Designing a nanobody against a head decoration protein

The target is a head decoration protein from Pseudomonadota, and the sequence used here may be just one domain of it.

Target sequence: MTVLTQPPGMGDVLKYELNPNFTRESVTLLAGAAYPVGAVLGRITASGKYKLATSGGTDGAQTAAAVLLYAVDATAADASALVVTRGPAIVSKAALVFDATVDDPAKTVTKHGQLTALGIIPRDTA

The site is made mostly of loops and short helical stretches. The binder is a nanobody of 117 residues, with three variable loops, CDR1, CDR2 and CDR3, on a supporting framework.

Starting nanobody sequence: QVQLAESGGGLVQPGGSLRLSCSASGGTSSIKKMGWYRQAPGKQRELVASIYLTPSGYTNYADSVKGRFTISRDNVEKRVYLEMNNLKPEDTAVYYCNAQDDTTQYWGQGTQVTVSS

Structure prediction before any mutation:
């Protein structure tokens, strides 16, 4: 590997936030994945843990509920994470990352709508 | 208009390897994710692997190919590769390159991969 790249950071995804004390929460990410900055997460109703929000399913995570601010490696175990769960906030559409089940533009637009309902506004620019 | 060109398909024995390549050309600046789907005769098209062209480089794999297939990218050239190792007869399919922006997806013509015992 010889390509120099800047790792993604919070500023790549979170473009505006009125009050971080209100918009952010600490949550638990479900073990089994490495979660990137900008991951769109859903909350599993039974456990209260978060995972990548799915297209489909009935466990609660089929509805987008948060956006991840910092990369978290939960491959081996559950891990704490700082997320935006509500607005007023603006996130970059280009920086959002989705679960494999969100595999076409219509499903992506649905997730944007779910975030918008929380006051987390996806924008094309920045 | 975005155009996708695949290469690298062919005939290989079980346990063999192939490397697929796909390049995107045309108005490619908004492409966010690229990947590979496959379709065997009589079956539905299924995701094989995808990679985000965003800084995260996040990858997804179908369970059936994890540990055997690796997707990689060249963001500057809008090109992706699929390295397929330990190929099995059930991997036989037409493999299609896919590219997506937030509103549109684009498909290649497909390249045949045949794993023959």

Residues are numbered sequentially along each chain, with no antibody numbering scheme. The site centers on target residues K93 to P105, with P8, P36, L52 and D124 nearby. Every structure and binding outcome here is a computed prediction, and none has been measured. Each step changes the nanobody and compares the result with the best design so far.

The first step is K32P+Y52F+T104V. In CDR1, K32 hydrogen-bonds to the backbone of target K93 and L96 and rests against A94. In CDR2, Y52 lies against target V97 and hydrogen-bonds to the backbone of F98, while T104 in CDR3 grazes target P105. Is this variant predicted to strengthen or weaken binding? It is predicted to weaken it, and the starting design stays. The variant has no reliable modelled placement on the target. Proline and phenylalanine lack the side-chain donors of the residues they replace, which may matter, but the three changes cannot be judged separately.

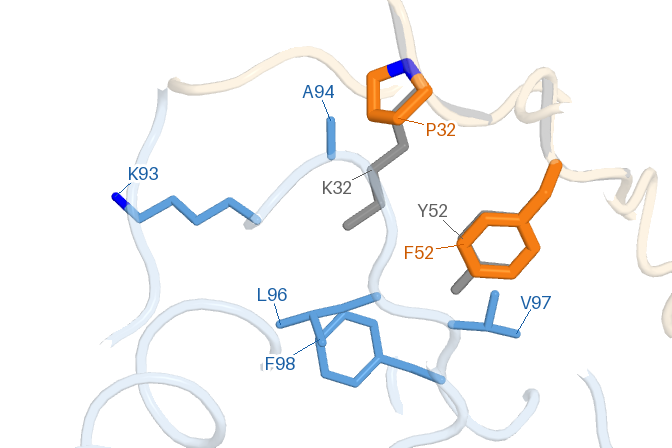
Y52F and K32P laid onto the earlier design's pose near target K93, A94, L96, V97 and F98, with old side chains gray, new ones orange and target residues blue. In every panel, a dashed line is a polar contact in that particular model; only those that persist from model to model count as bonds in the text.

Binder Y58, in CDR2, sits against target P36 and V97. Suppose someone swaps in Y58F: would that be an upgrade for predicted binding? Yes, a large one, and Y58F is carried forward. F58 keeps those contacts and also reaches target L52. Proline, leucine and valine make a nonpolar patch, so the likely reason is that a plain ring settles into it without having to bury a hydroxyl.

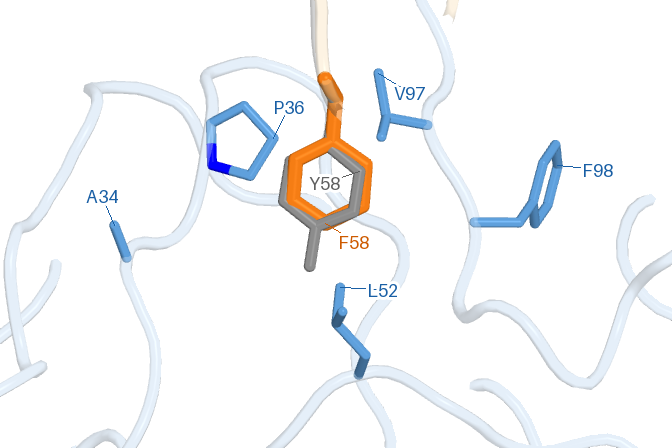
Y58F beside target A34, P36, L52, V97 and F98.

Binder D101, in CDR3, has only a glancing contact with target P105. How does D101M alter the modelled interaction? The interaction is diminished, and the change is dropped. Methionine makes no more of P105 than aspartate does, and the binder's framework residue Y37 loses a hydrogen bond to the backbone of target D103. The cost may therefore be indirect, through a shift in how the neighboring surfaces meet.

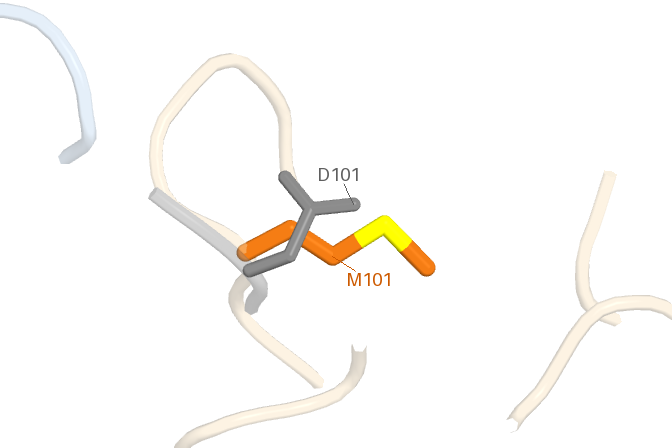
D101M, with no target residue close enough to be drawn.

Binder K33, in CDR1, hydrogen-bonds to the backbone of target V102. Is it true or false that the K33Y variant and the best design so far are predicted to bind about equally? False; the variant is predicted to bind far worse and is set aside. No dependable complex emerges. A flexible lysine can bring its charged tip to a backbone carbonyl, and a rigid aromatic ring probably cannot reproduce that geometry.

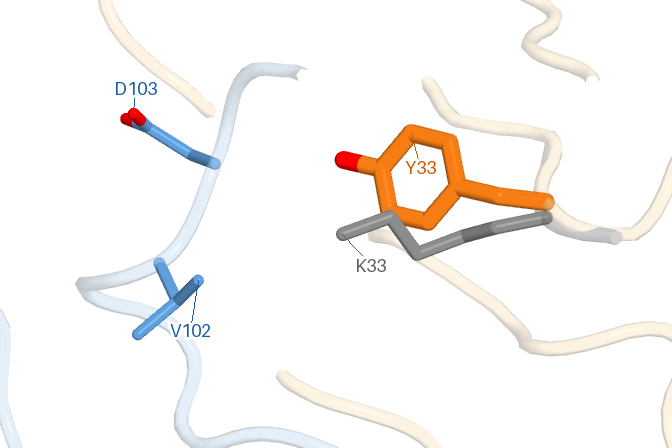
K33Y laid onto the earlier design's pose near target V102 and D103.

Binder S56, in CDR2, just brushes target P36 and V97. Does S56W improve predicted binding, or is it a liability? It is a serious liability, and serine stays. The prediction cannot settle on a position for the nanobody. Although the neighbors are nonpolar, the space between them is probably too small for tryptophan.

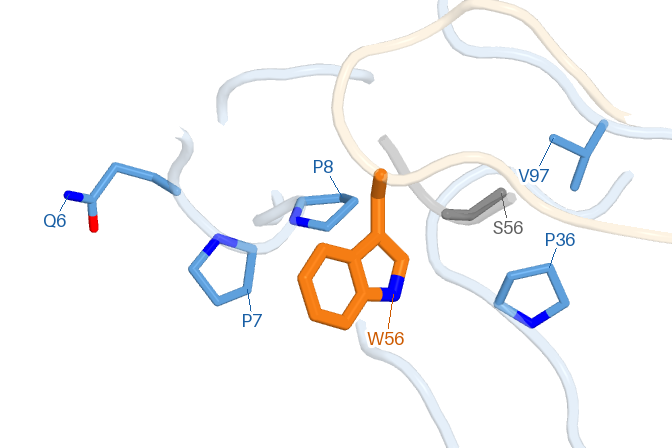
S56W among target Q6, P7, P8, P36 and V97.

Binder T54, also in CDR2, makes slight contact with target A94. Which direction does predicted binding move with T54N? It moves upward, and N54 joins F58 in the best design so far. Asparagine forms a hydrogen bond to the backbone of A94, plausibly because its amide reaches farther than the threonine hydroxyl. The design comes out ahead even though binder K32 loses its bonds to the backbone of target K93 and L96.

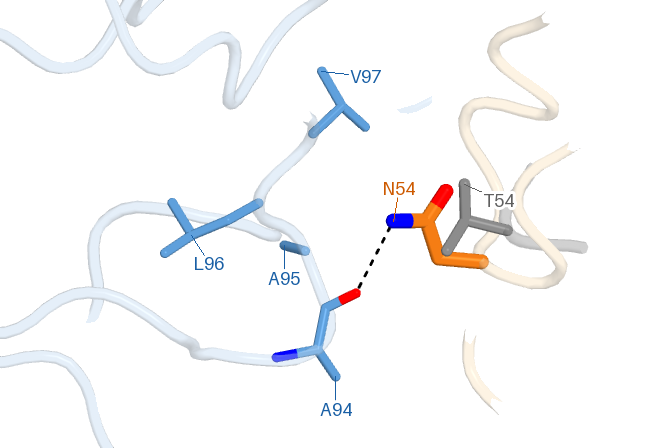
T54N next to target A94, A95, L96 and V97.

Next door, binder P55 lightly touches target P8. Is P55L predicted to strengthen or weaken binding? Neither; predicted binding stays about the same, so proline remains for now. Leucine makes fuller contact with P8 and reaches target D12. The added contact brings no clear benefit, perhaps because it is offset by losing the stiffness proline gives a loop.

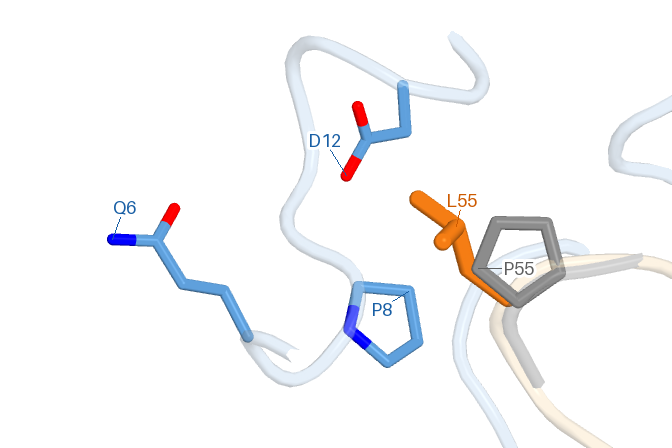
P55L near target Q6, P8 and D12.

The next step is S29D+N54T+Q105R. Binder S29, in CDR1, has no lasting contact with the target, N54 bonds to the backbone of target A94, and Q105 in CDR3 leans on target P105. Would this set be an upgrade for predicted binding? No, it is a steep downgrade, and none of it is kept. D29 remains out of contact, and T54 gives up the bond to A94. R105 lies against target D104 and P105 and forms a salt bridge with D104, while binder Q100 gains contact with P105 but loses its bond to the backbone of target D103. Undoing T54N probably contributes, though the loss cannot be assigned to one change. A new salt bridge does not guarantee a better design.

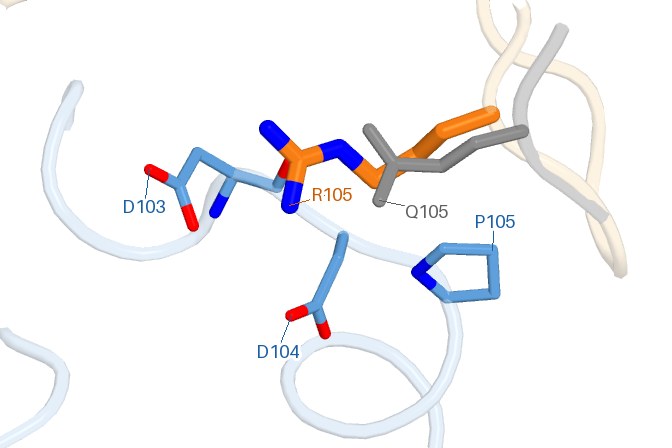
Q105R beside target D103, D104 and P105.

In the best design so far, binder K32 now only skims target A94. How does K32R alter the modelled interaction? The interaction is enhanced, and R32 is carried forward. Arginine rests more fully against A94 and forms a salt bridge with target D124. Its longer reach and broad charged end likely let it pair with a carboxylate that lysine leaves unused.

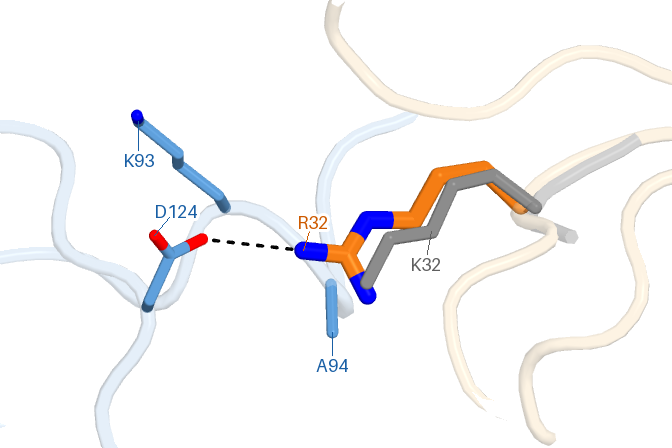
K32R with target K93, A94 and D124.

With R32 in place, binder N54 hydrogen-bonds to the backbone of target A94 and L96. Is it true or false that N54M leaves predicted binding about equal? False; the variant is predicted to bind far worse, so asparagine stays. Methionine has only faint contact with A94. Binder R32 takes over the backbone bonds to A94 and L96 but loses its salt bridge with D124. Binder P55 gains contact with target A95, and binder Q100 loses contact with target D104. Together with the threonine result, this suggests that position 54 needs a donor long enough to reach the backbone, which may also free R32 for D124.

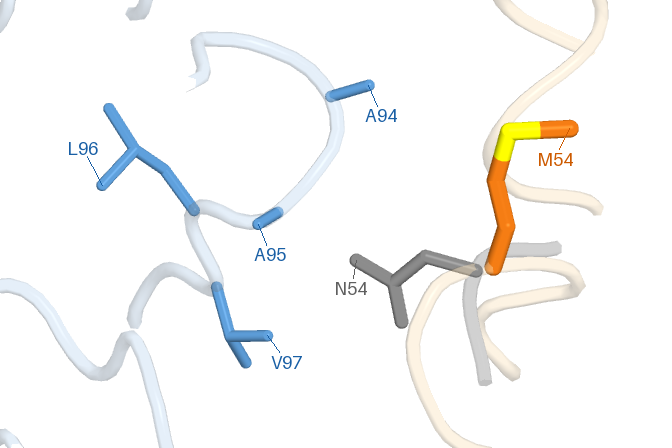
N54M next to target A94, A95, L96 and V97.

Now take P55L+S56T+D101E. Binder P55 at this point rests on target P8, S56 grazes target P8, P36 and V97, and D101 grazes target P105. Does the combination improve predicted binding, or is it a liability? It improves it, and all three changes are kept. L55 holds the contact with P8, and T56 fits snugly against P8, P36 and V97. E101 still only brushes P105, though binder Q100 now lies against that proline. Threonine's extra methyl group may fill a small gap, and P55L alone was neutral in an earlier design, but no variant isolates the source of the gain.

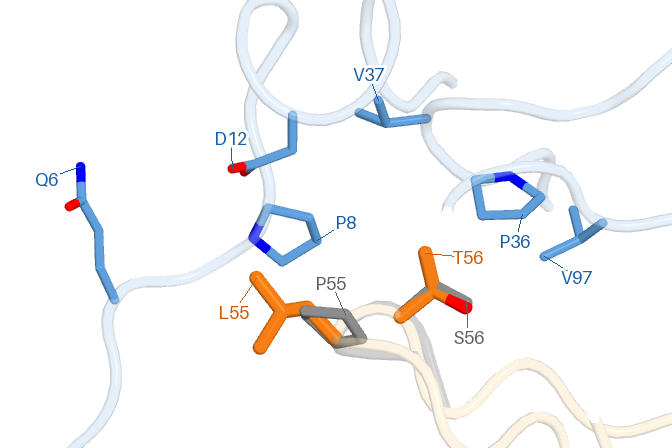
S56T and P55L among target Q6, P8, D12, P36, V37 and V97.

Consider K33F+T56L+Q105N. Binder K33 bonds to the backbone of target V102, T56 nestles against target P8, P36 and V97, and Q105 meets target P105. Which direction does predicted binding move? It moves sharply downward, and the set is discarded. The modelled complex is too uncertain to read contacts from. Phenylalanine removes the donor at 33 and leucine adds bulk at 56, echoing K33Y and S56W, but any of the three changes could be responsible.

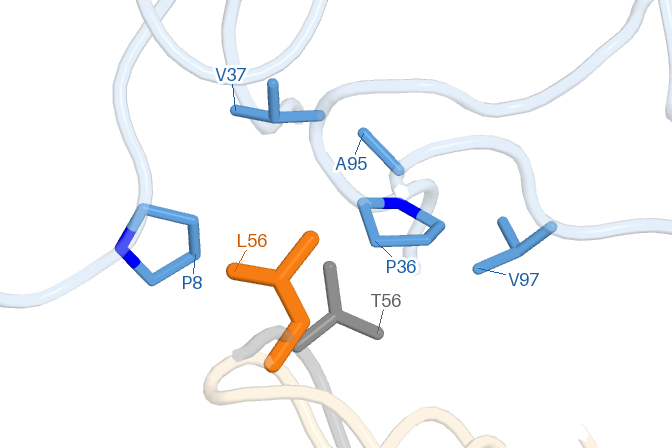
T56L laid onto the earlier design's pose near target P8, P36, V37, A95 and V97.

Binder Y52 still lies against target V97 and bonds to the backbone of F98. Is Y52W predicted to strengthen or weaken binding? It is predicted to weaken it greatly, and tyrosine stays. No trustworthy placement is found. Tryptophan is larger and carries its donor in a different place, so it probably cannot both fit and make the bond.

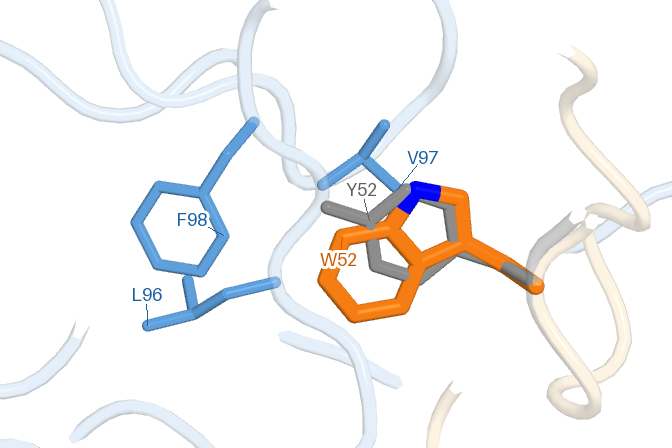
Y52W beside target L96, V97 and F98.

Suppose someone instead makes Y52F on its own, at that same contact with target V97 and the F98 backbone. Would that be an upgrade for predicted binding? No, it is a large downgrade and is not kept. The ring sits against V97 and F98, but the hydrogen bond is gone. Since only the hydroxyl differs, that bond is very likely what matters. The same substitution helps at binder position 58, where the tyrosine shows no such bond to the target.

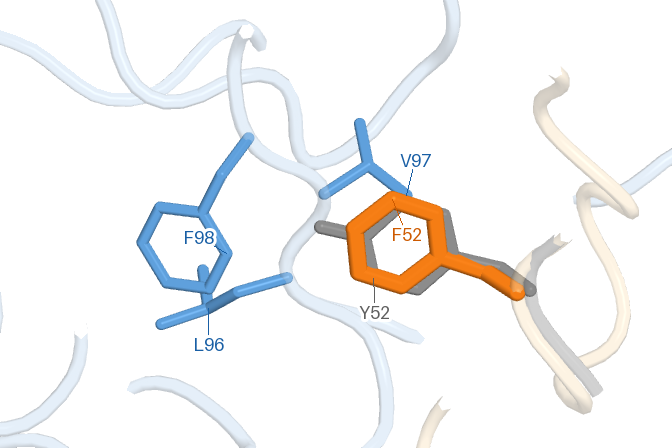
Y52F beside target L96, V97 and F98.

Another step is R32V+Y52V+T103L. Binder R32 contacts target A94 and pairs with D124, Y52 engages target V97 and F98, and T103 in CDR3 lightly touches target P105 and V109. How does this set alter the modelled interaction? The interaction is greatly diminished, and the best design so far stands. The nanobody has no convincing position on the target. Valine can supply neither the salt bridge at 32 nor the hydrogen bond at 52, which probably explains much of the loss, while the effect of T103L is unknown.

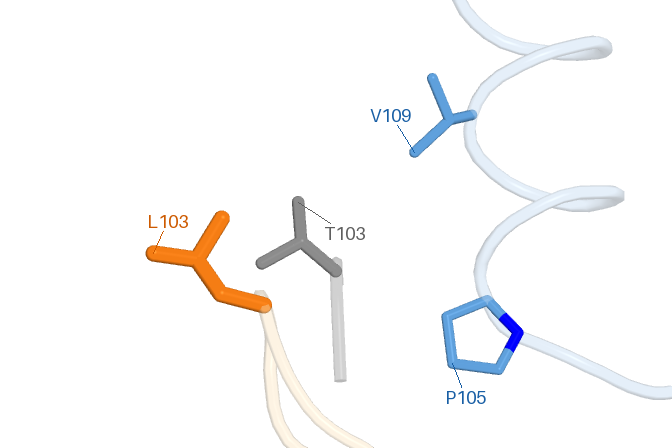
T103L laid onto the earlier design's pose near target P105 and V109.

The overall best design carries K32R+T54N+P55L+S56T+Y58F+D101E. It is predicted to bind far better than the start, and its interface is modelled with confidence.

Final nanobody sequence: QVQLAESGGGLVQPGGSLRLSCSASGGTSSIRKMGWYRQAPGKQRELVASIYLNLTGFTNYADSVKGRFTISRDNVEKRVYLEMNNLKPEDTAVYYCNAQEDTTQYWGQGTQVTVSS

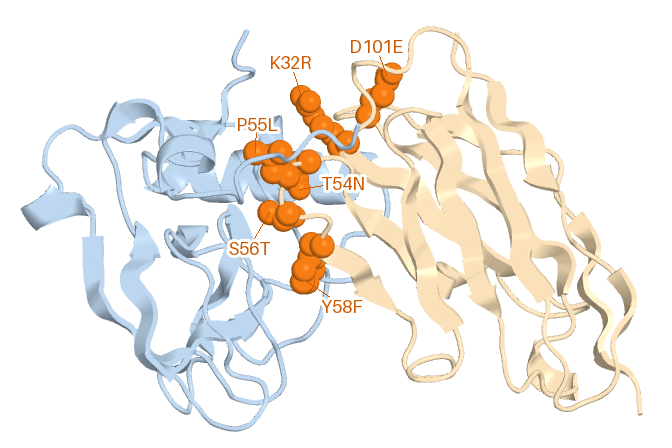
The whole final complex, with the target pale blue, the binder pale orange and the side chains that differ from the start as orange spheres.

The predictions favor a binder that hydrogen-bonds to this target's exposed backbone: K33 to target V102, Y52 to target F98 and N54 to target A94. Binder Y37 and Q100 also bond to the backbone of target D103, and binder N60 to that of F98, though these binder positions are never varied. Arginine is favored at binder position 32, where it reaches target D124. The nonpolar surface of target P8, P36, L52 and V97 suits phenylalanine at binder position 58 and a small residue such as threonine at 56, while 55 accepts proline or leucine.

The predictions argue against aromatic rings at binder position 33, any tested replacement for Y52, bulk at 56, and methionine at 54 or 101. Above all, they favor keeping side chains that bond to the target's backbone and adding nonpolar contact only where there is room.